Side-chain chemistry at a nanobody interface with succinate dehydrogenase assembly factor 2

The site on succinate dehydrogenase assembly factor 2 from Rhodocyclales posed a problem of mixed chemistry. A tryptophan lay among basic residues where a helix ran into a loop, and a second stretch of the site placed hydrophobic side chains next to aspartates. A binder had to cover nonpolar surface while accommodating charges of both signs. All structures and binding effects described here were predicted by computation, and none was measured in a laboratory.

The target sequence was: MSALLESVKWRSRRGLLELDLVFTRFYAARQESLKQADLEELQDLLVCDDHELWAMLNGSKQCDNPHWKRMVAMIRETCISPDSANECQQKG

The starting nanobody sequence was: QVQLQESGGGLVQAGGSLRLSCAASGNTDSISREGWYRQAPGKEREFVAGIAGGETFYADSVKGRFTISRDNAKNTVYLQMNSLKPEDTAVYYCAAGLRGRSPFYWGQGTQVTVSS

Co-folded model of the target and the binder:
């Protein structure tokens, strides 16, 4: 699609299994709905080092950066959560 | 630390072809993604093509004309540029992203000039 979308998808390939799977699922679910502003926020988030990025995405570290919070939450909502048993049972 | 060296640039007539190479040396085991950007005079550097784990990514302006590939034995990434246009004139930069780190390593660039 856009050059920015292609570049953020490429930049998301970190060579770490957990991160690569998260981003692959994220783009499969969301890429057609991402707007320019979303892509710019993704570009900013992807500057983050892999250990910190994974810690925020898996929930072991709270995202303190206000510029990343929304995108981190969106990725977690799509790809990492839910580990809620009630939610999983409801949409089986 | 990783060093990147581009080669293969030059002057070519419109419609022609060039192949750029980017040889990586140093701690190359941690490279997870490689790609090409370009910068024309007075313009911002723009994404051209990327490769990661065998998957390829292309800016719309070069799809169907450029092909990125990697020779794993040589730690070298190639950009095959066909059907070149004057608009492709730029300095082409190789970029590599390392696992665990966010900043790219950059080559020094190779000039591609496409004459009409």
């Amino acid at each position: 699609m856009s050059a920015l979308l292609e570049s953020v998808k490429w930049r998301s390939r970190r060579g770490l299994l957990e991160l690569d799977l998260v981003f692959t699922r994220f783009y499969a679910a969301r890429q057609e709905s991402l707007k320019q502003a979303d892509l710019e926020e993704l570009q900013d988030l992807l500057v983050c080092d892999d250990h910190e990025l994974w810690a925020m995405l898996n929930g072991s570290k709270q995202c303190d950066n206000p510029h990343w919070k929304r995108m981190v939450a969106m990725i977690r909502e799509t790809c990492i959560s839910p580990d809620s048993a009630n939610e999983c049972q409801q949409k089986g | 630390q990783v060093q990147l060296q581009e080669s293969g640039g030059g002057l070519v007539q419109a419609g022609g072809s060039l192949r750029l190479s980017c040889a990586a040396s140093g701690n190359t085991d941690s490279i997870s993604r490689e790609g090409w950007y370009r910068q024309a005079p007075g313009k911002e550097r723009e994404f051209v093509a990327g490769i990661a784990g065998g998957e390829t990514f292309y800016a719309d302006s070069v799809k169907g004309r450029f092909t990125i590939s990697r020779d794993n034995a040589k730690n070298t990434v190639y950009l095959q540029m066909n059907s070149l246009k004057p608009e492709d004139t730029a300095v082409y930069y190789c970029a590599a992203g390392l696992r665990g780190r966010s900043p790219f390593y950059w080559g020094q660039g190779t000039q591609v000039t496409v004459s009409s």

Residues were numbered sequentially along each chain, without an antibody numbering scheme. In the starting model, the target's W10 lay against the binder's framework residues Y37 and F47, together with R33 in CDR1, F57 in CDR2 and F104 in CDR3. The binder's E55 formed a salt bridge with target R13, and CDR3 reached target V47, D49 and D50. Each candidate was made from, and compared with, the best design so far, here called the working design.

For the first candidate, with G to S at position 50 and F to Y at position 57, the predicted strength of binding shrank sharply. No reliable complex was obtained. In CDR2, G50 had grazed target W10, while F57 had rested on target K9, W10 and R13. Either added hydroxyl-bearing group might have crowded the tryptophan's surroundings, but their effects could not be separated.

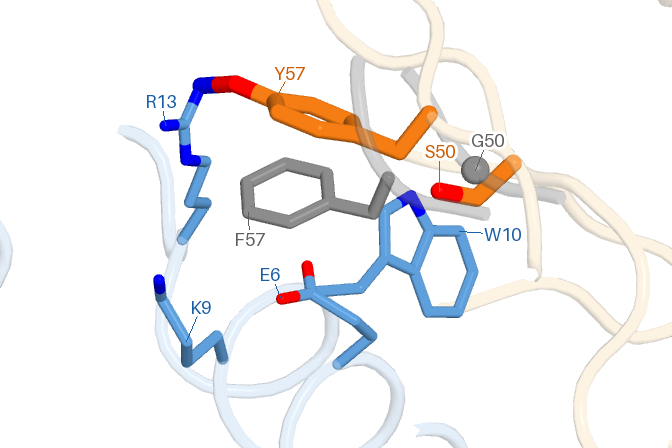
F to Y at position 57 and G to S at position 50 are shown near target E6, K9, W10 and R13, with old side chains gray, new ones orange and target residues blue. The close-ups each come from a single predicted structure, whose polar contacts are dashed; the text counts only contacts that most of the models share.

The binder was next modified through G to N at position 35 and E to D at position 55, and its computed affinity fell steeply. The model could not place it with confidence. Asparagine added bulk where G35 had just reached target W10, and the shorter aspartate might have failed to maintain E55's salt bridge to target R13.

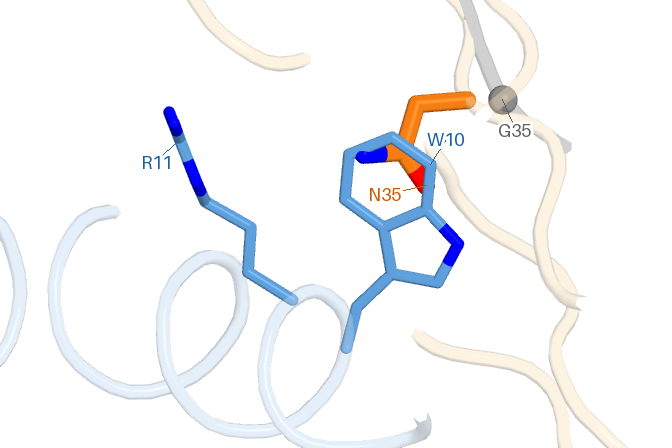
G to N at position 35 is shown near target W10 and R11, with the variant laid onto the earlier pose.

With R to E at position 33 and R to Q at position 99, the binder was expected to bind far less tightly. R33 had lain against target W10 and R11 and hydrogen-bonded to the R13 backbone, although its charge sat close to target R14. R99, in CDR3, had contacted target L16. Glutamate might have seemed suited to such basic surroundings, yet the pair yielded no dependable pose.

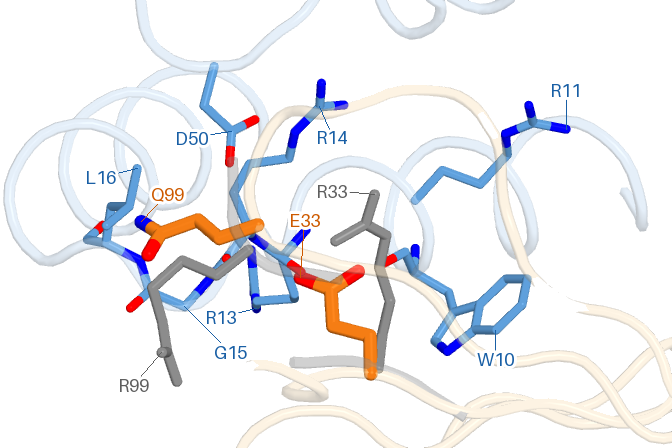
R to E at position 33 and R to Q at position 99 are overlaid on the earlier pose near target W10, R11, R13, R14 and L16.

When S to G at position 32 was tried, binding held about steady, per the model. This CDR1 serine had only skimmed target R13, R14 and G15, and glycine made no lasting contact. The binder's G100 also lost its backbone hydrogen bond to target D50. The serine appeared dispensable, but the starting sequence remained the working design.

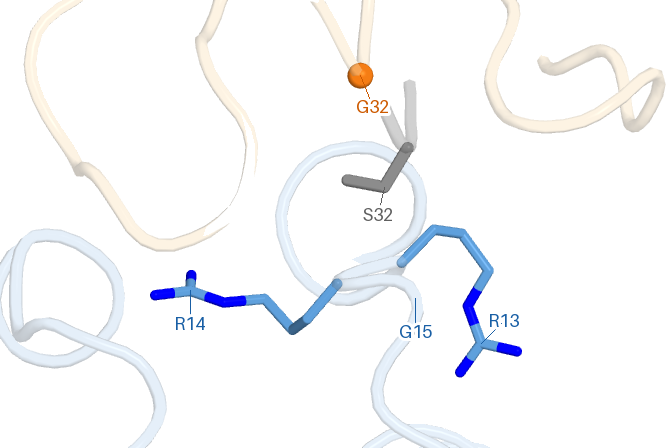
S to G at position 32 is shown beside target R13, R14 and G15.

Applied to this binder, R to Y at position 33 was predicted to be highly detrimental to binding. No credible pose emerged. Tyrosine removed the like charge near target R14, but its rigid ring probably could not follow the arginine's path past target W10 and R11 to the R13 backbone.

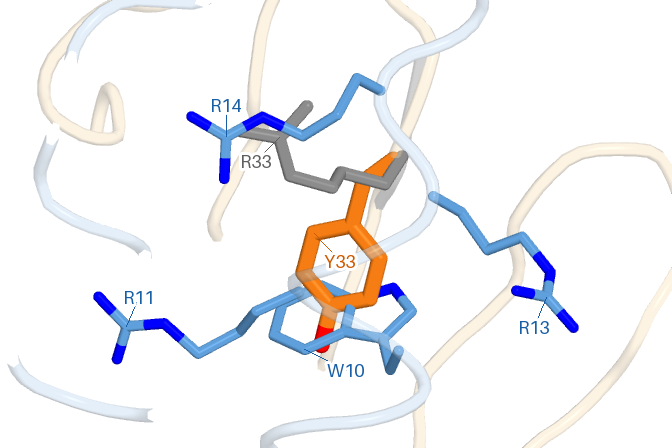
R to Y at position 33 is overlaid on the earlier pose near target W10, R11, R13 and R14.

For the variant with S to Q at position 32 and G to Y at position 50, modelled binding strength shrank greatly. Two small residues at the margins of contact had been enlarged, and the complex became uncertain. A ring in place of G50, next to target W10, was the more obvious steric hazard, although glutamine near the target's R13 to G15 loop could not be excluded.

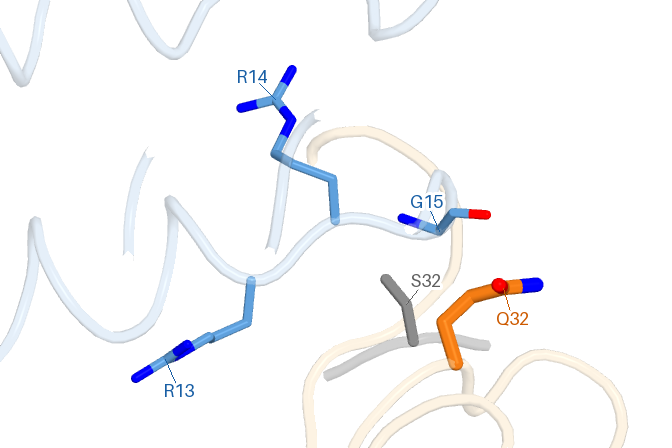
S to Q at position 32 is shown near target R13, R14 and G15.

Through R to W at position 33, the binder was modified again, and its predicted affinity fell heavily. As with tyrosine, no trustworthy pose remained. This reinforced the inference that the space beside target W10 and R11 could accept a flexible chain but not a broad aromatic ring.

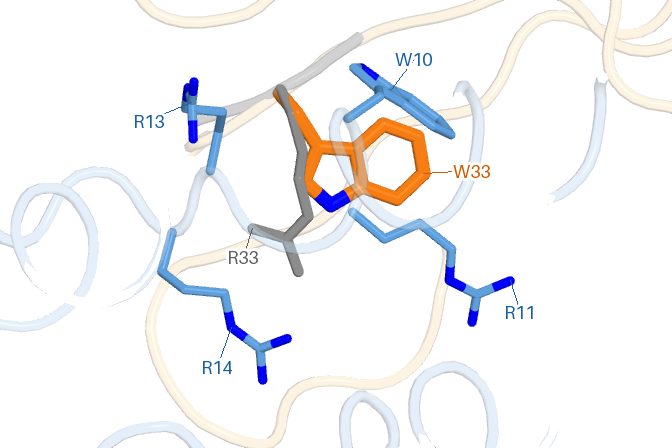
R to W at position 33 is overlaid on the earlier pose near target W10, R11, R13 and R14.

With S to A at position 32 and F to D at position 57, the binder was expected to bind much more weakly. It could not be positioned reliably. Since losing the serine side chain had been tolerated earlier, suspicion fell on aspartate, which offered little nonpolar surface to replace F57 against target K9, W10 and R13. Neither mutation was tested alone.

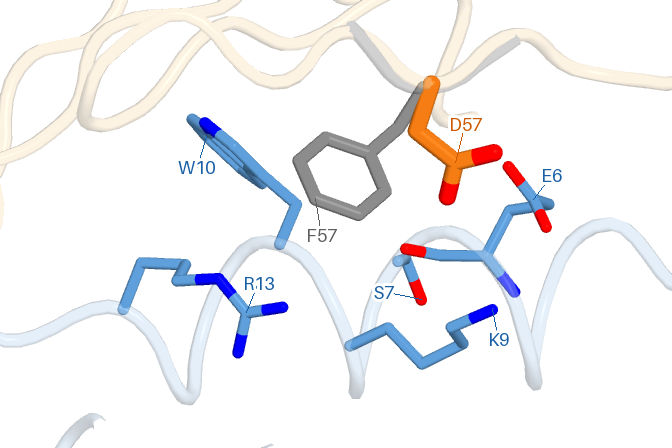
F to D at position 57 is overlaid on the earlier pose near target E6, K9, W10 and R13.

The next candidate combined S to K at position 102 with F to L at position 104, and binding rose, per the model. S102 had rested on target V47 and hydrogen-bonded to its backbone and to D49, whereas lysine made no steady contact. F104 had touched both target W10 and R11, whereas leucine retained only W10. These losses did not explain the gain, though a smaller hydrophobe might have fitted the tryptophan more comfortably. Both mutations entered the working design.

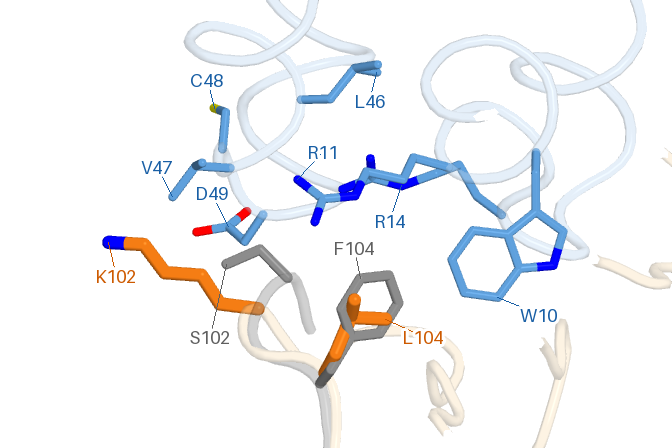
F to L at position 104 and S to K at position 102 are shown with target W10, R11, V47 and D49.

R to N at position 33 was predicted to be beneficial for binding. In the working design, arginine had lain on target W10 and R11 with its charge near R14. Asparagine stayed against W10 and hydrogen-bonded to the backbone of W10 and R13. Elsewhere, binder F57 gained contact with target R13 and L104 with target R11, while S32 lost a hydrogen bond to the target's R14 backbone and R99 left target G15. A compact, neutral amide seemed to satisfy the exposed backbone without charge repulsion, and it was carried forward.

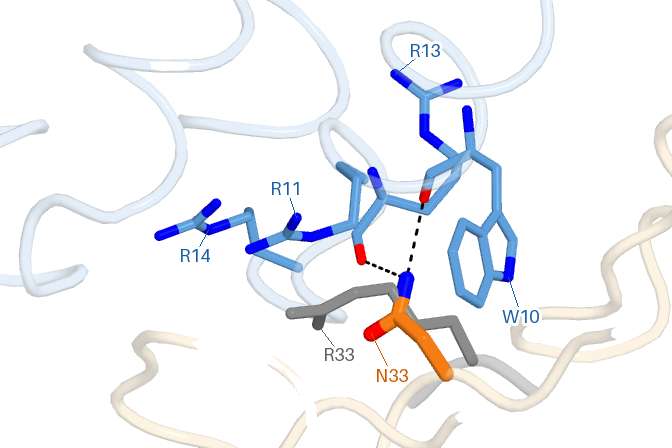
R to N at position 33 is shown with target W10, R11, R13 and R14.

For the variant with F to W at position 57 and L to E at position 104, the computed strength of binding shrank. Tryptophan kept the contacts with target K9, W10 and R13 and extended to E6. Glutamate formed a salt bridge with target R11 but gave up leucine's packing on W10 and R11. The ion pair might have been poor compensation for that nonpolar cover, although the larger ring could also have been responsible.

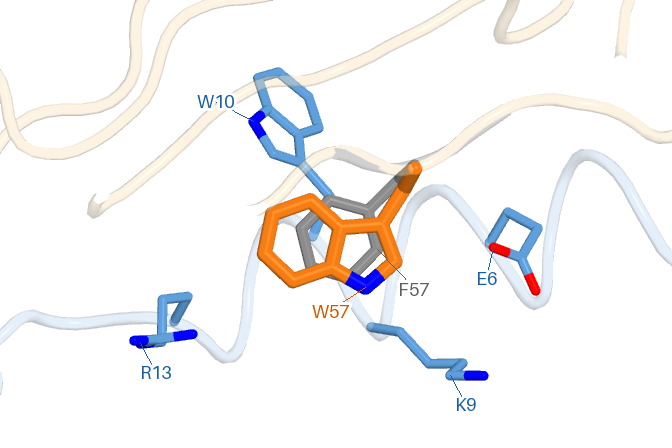
F to W at position 57 is shown against target E6, K9, W10 and R13.

The binder was then modified through P to G at position 103, and its predicted affinity held roughly steady. Proline had made only glancing contact with target V47. The glycine backbone hydrogen-bonded to target R11 and to the V47 backbone, and binder S32 settled against target R14. Added loop flexibility might have offset these bonds, and the mutation was not retained.

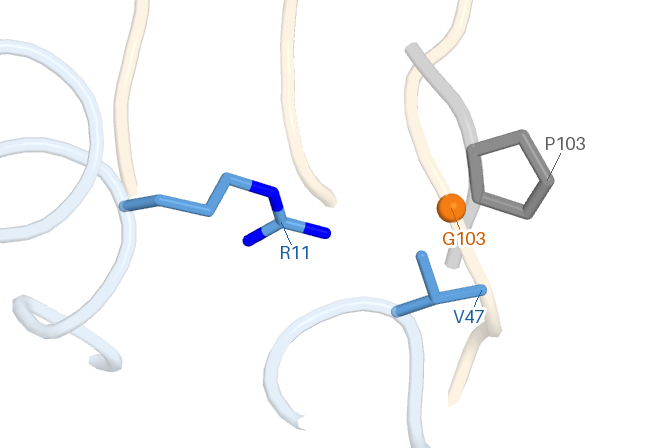
P to G at position 103 is shown near target R11 and V47.

With S to T at position 32 and K to G at position 102, the binder was expected to bind more tightly. Threonine packed against target R14, where serine had lacked a stable contact. Glycine kept the backbone hydrogen bond to target R11 that K102 had by then acquired, and added one to D49. Binder R101 gained a salt bridge to target D49 and a backbone hydrogen bond to R11, which N33 now also bonded, while F57 lost contact with target R13. Glycine plausibly let CDR3 sit closer, but credit belonged to the pair, and both joined the working design.

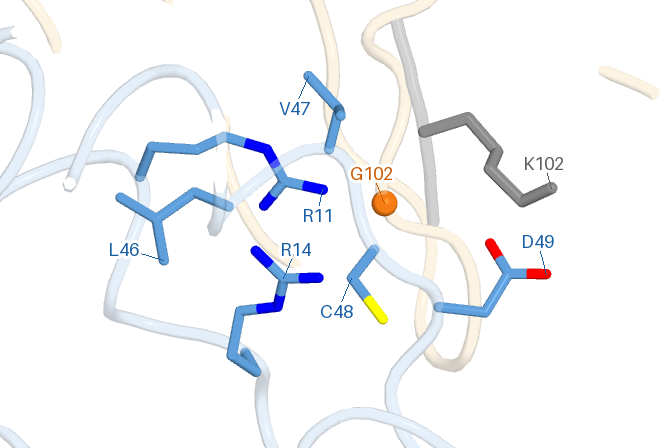
K to G at position 102 is shown near target R11, V47, C48 and D49.

When G to R at position 53 and Y to L at position 58 were tried in CDR2, modelled binding held about steady. Arginine brought a like charge near target R13, which glycine had scarcely touched, and position 58 lost its backbone hydrogen bond to target E6. Binder R101 gained packing on target D49, but its backbone and N33 both lost hydrogen bonds to target R11. The contacts did not explain why so little changed, and the pair was set aside.

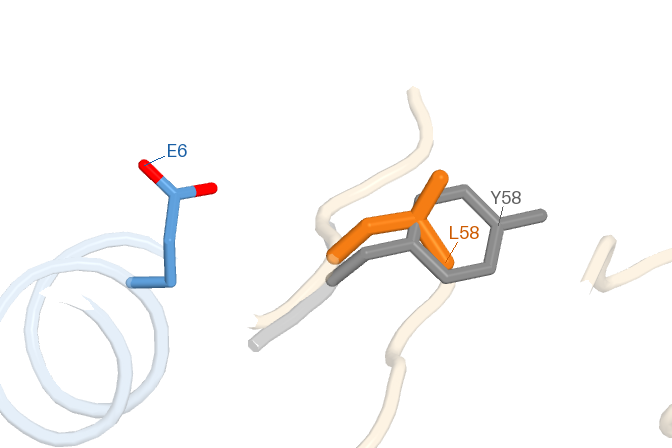
Y to L at position 58 is shown beside target E6.

Applied together, D to S at position 29 and S to A at position 30 were predicted to be essentially neutral for binding. Neither CDR1 position engaged the target consistently before or after mutation, so both appeared to lie outside the interface. The working design was unchanged.

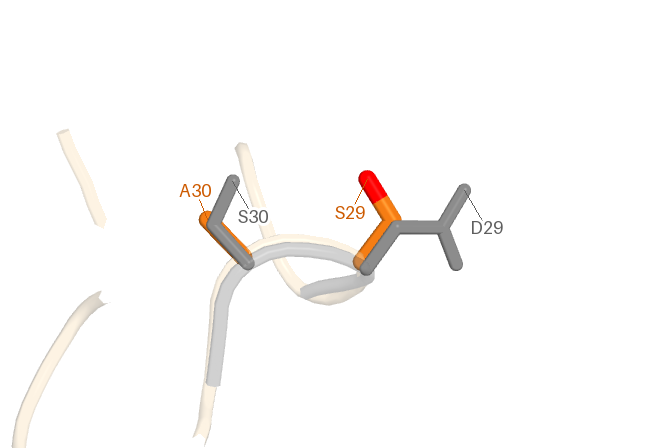
D to S at position 29 and S to A at position 30 are shown, with no target residue close enough to be drawn.

For the variant with G to A at position 50 and L to Y at position 104, predicted binding strength shrank drastically. No convincing complex was found. Both mutations added bulk beside target W10, and tyrosine also displaced the leucine that had contacted target R11. Every replacement of G50 had now accompanied the loss of a reliable pose, suggesting little room there, though a second mutation had always been present.

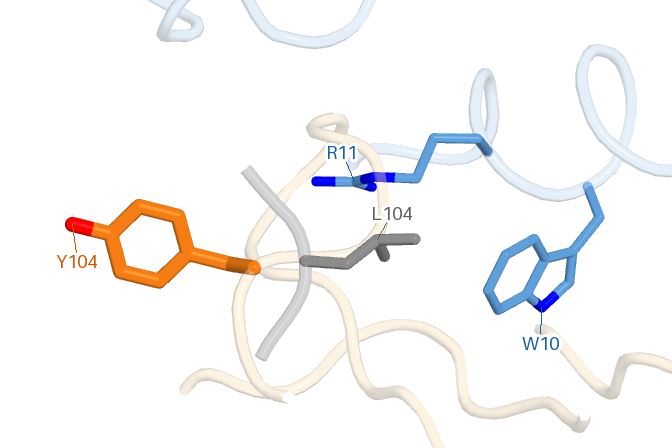
L to Y at position 104 is overlaid on the earlier pose near target W10 and R11.

Modification through T to D at position 32 left the computed affinity about level. Despite its opposite charge, aspartate only brushed target R14, against which threonine had packed. Binder N33 lost its hydrogen bonds to the target's W10 and R13 backbone, and Y58 lost its bond to target E6. In exchange, F47 reached target A3 and R101 bonded to the target's R13 backbone, while approaching the like charge of R11. The rearrangement brought no evident advantage, and threonine was kept.

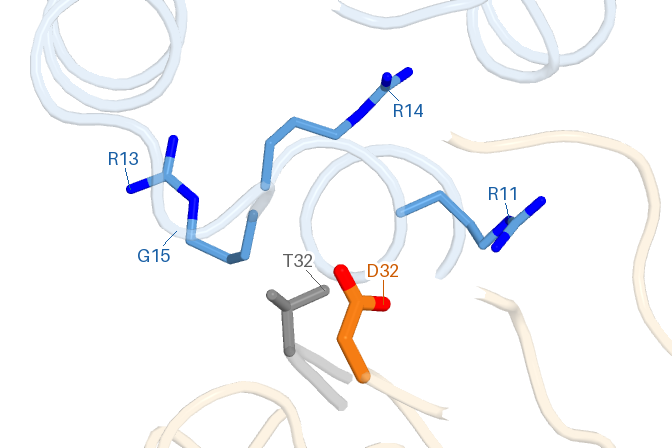
T to D at position 32 is shown near target R11, R13, R14 and G15.

With T to S at position 32 and G to S at position 102, the binder was expected to bind less tightly. S32 still packed on target R14. S102 kept the backbone bond to target R11 and lost that to D49, instead bonding to the V47 backbone and lying against V47, C48 and D49. Binder R99 reached target G15, but N33 and R101 lost hydrogen bonds to target R11, and G100 lost its bond to the target's D50 backbone. The added side chain might have shifted CDR3 at the expense of its neighbors, although its effect was not isolated.

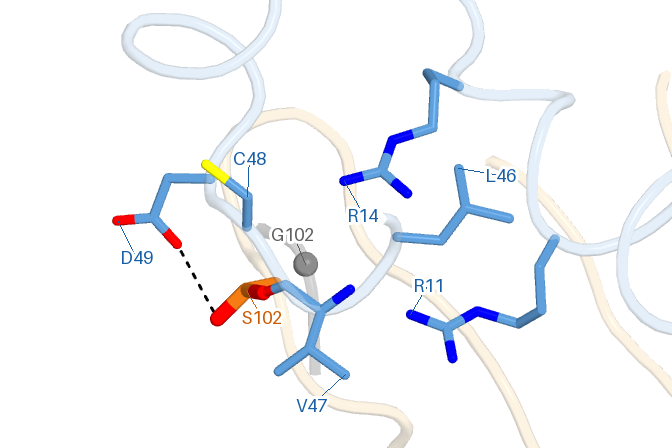
G to S at position 102 is shown near target R11, V47, C48 and D49.

When R to K at position 101 was tried, binding stayed much the same, per the model. Arginine had formed a salt bridge with target D49 and a backbone hydrogen bond with target R11. Lysine only grazed target R14, D49 and D50, while binder P103 gained contact with target V47. The salt bridge therefore seemed inessential, but arginine remained in place.

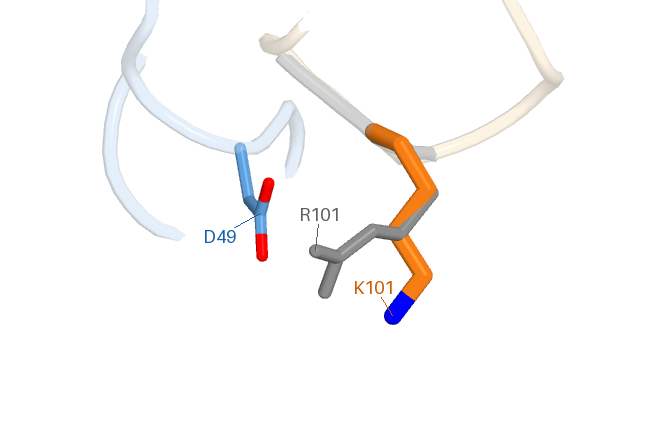
R to K at position 101 is shown beside target D49.

The best design overall carried S to T at position 32, R to N at position 33, S to G at position 102 and F to L at position 104. It was predicted to bind far better than the starting nanobody, with a confidently modelled interface.

Its sequence was: QVQLQESGGGLVQAGGSLRLSCAASGNTDSITNEGWYRQAPGKEREFVAGIAGGETFYADSVKGRFTISRDNAKNTVYLQMNSLKPEDTAVYYCAAGLRGRGPLYWGQGTQVTVSS

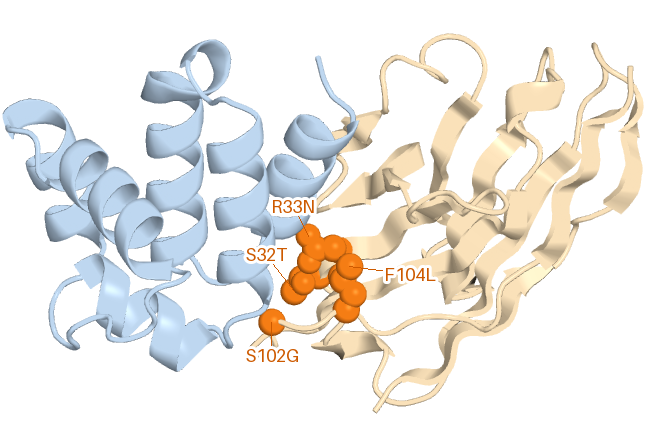
The whole final complex is shown with the target pale blue, the binder pale orange and the side chains that differ from the start as orange spheres.

Taken together, the predictions favored a close, largely nonpolar enclosure of target W10, formed by binder Y37, F47, F57 and L104, with backbone hydrogen bonds from E34 and I51. The clearest single preference was for a small, neutral hydrogen-bonding side chain at binder position 33, where asparagine engaged the target's W10 and R13 backbone and the R11 residue. They also favored a CDR3 whose backbone, through G100, R101 and G102, could bond to target R11, D49 and D50. Binder E55 retained its salt bridge to target R13 in the best design, whereas positions 29, 30, 32, 53, 58, 101 and 103 tolerated at least some change.

The predictions argued most directly against aromatic rings at binder position 33. With less certainty, because the mutations came in pairs, they disfavored side chains at glycines 35 and 50, shortening E55, replacing F57, and glutamate or tyrosine at position 104. No candidate that introduced an acidic residue improved predicted binding, despite the target's many arginines, so fit around W10 and hydrogen bonding through the backbone appeared to matter more than additional opposite charge.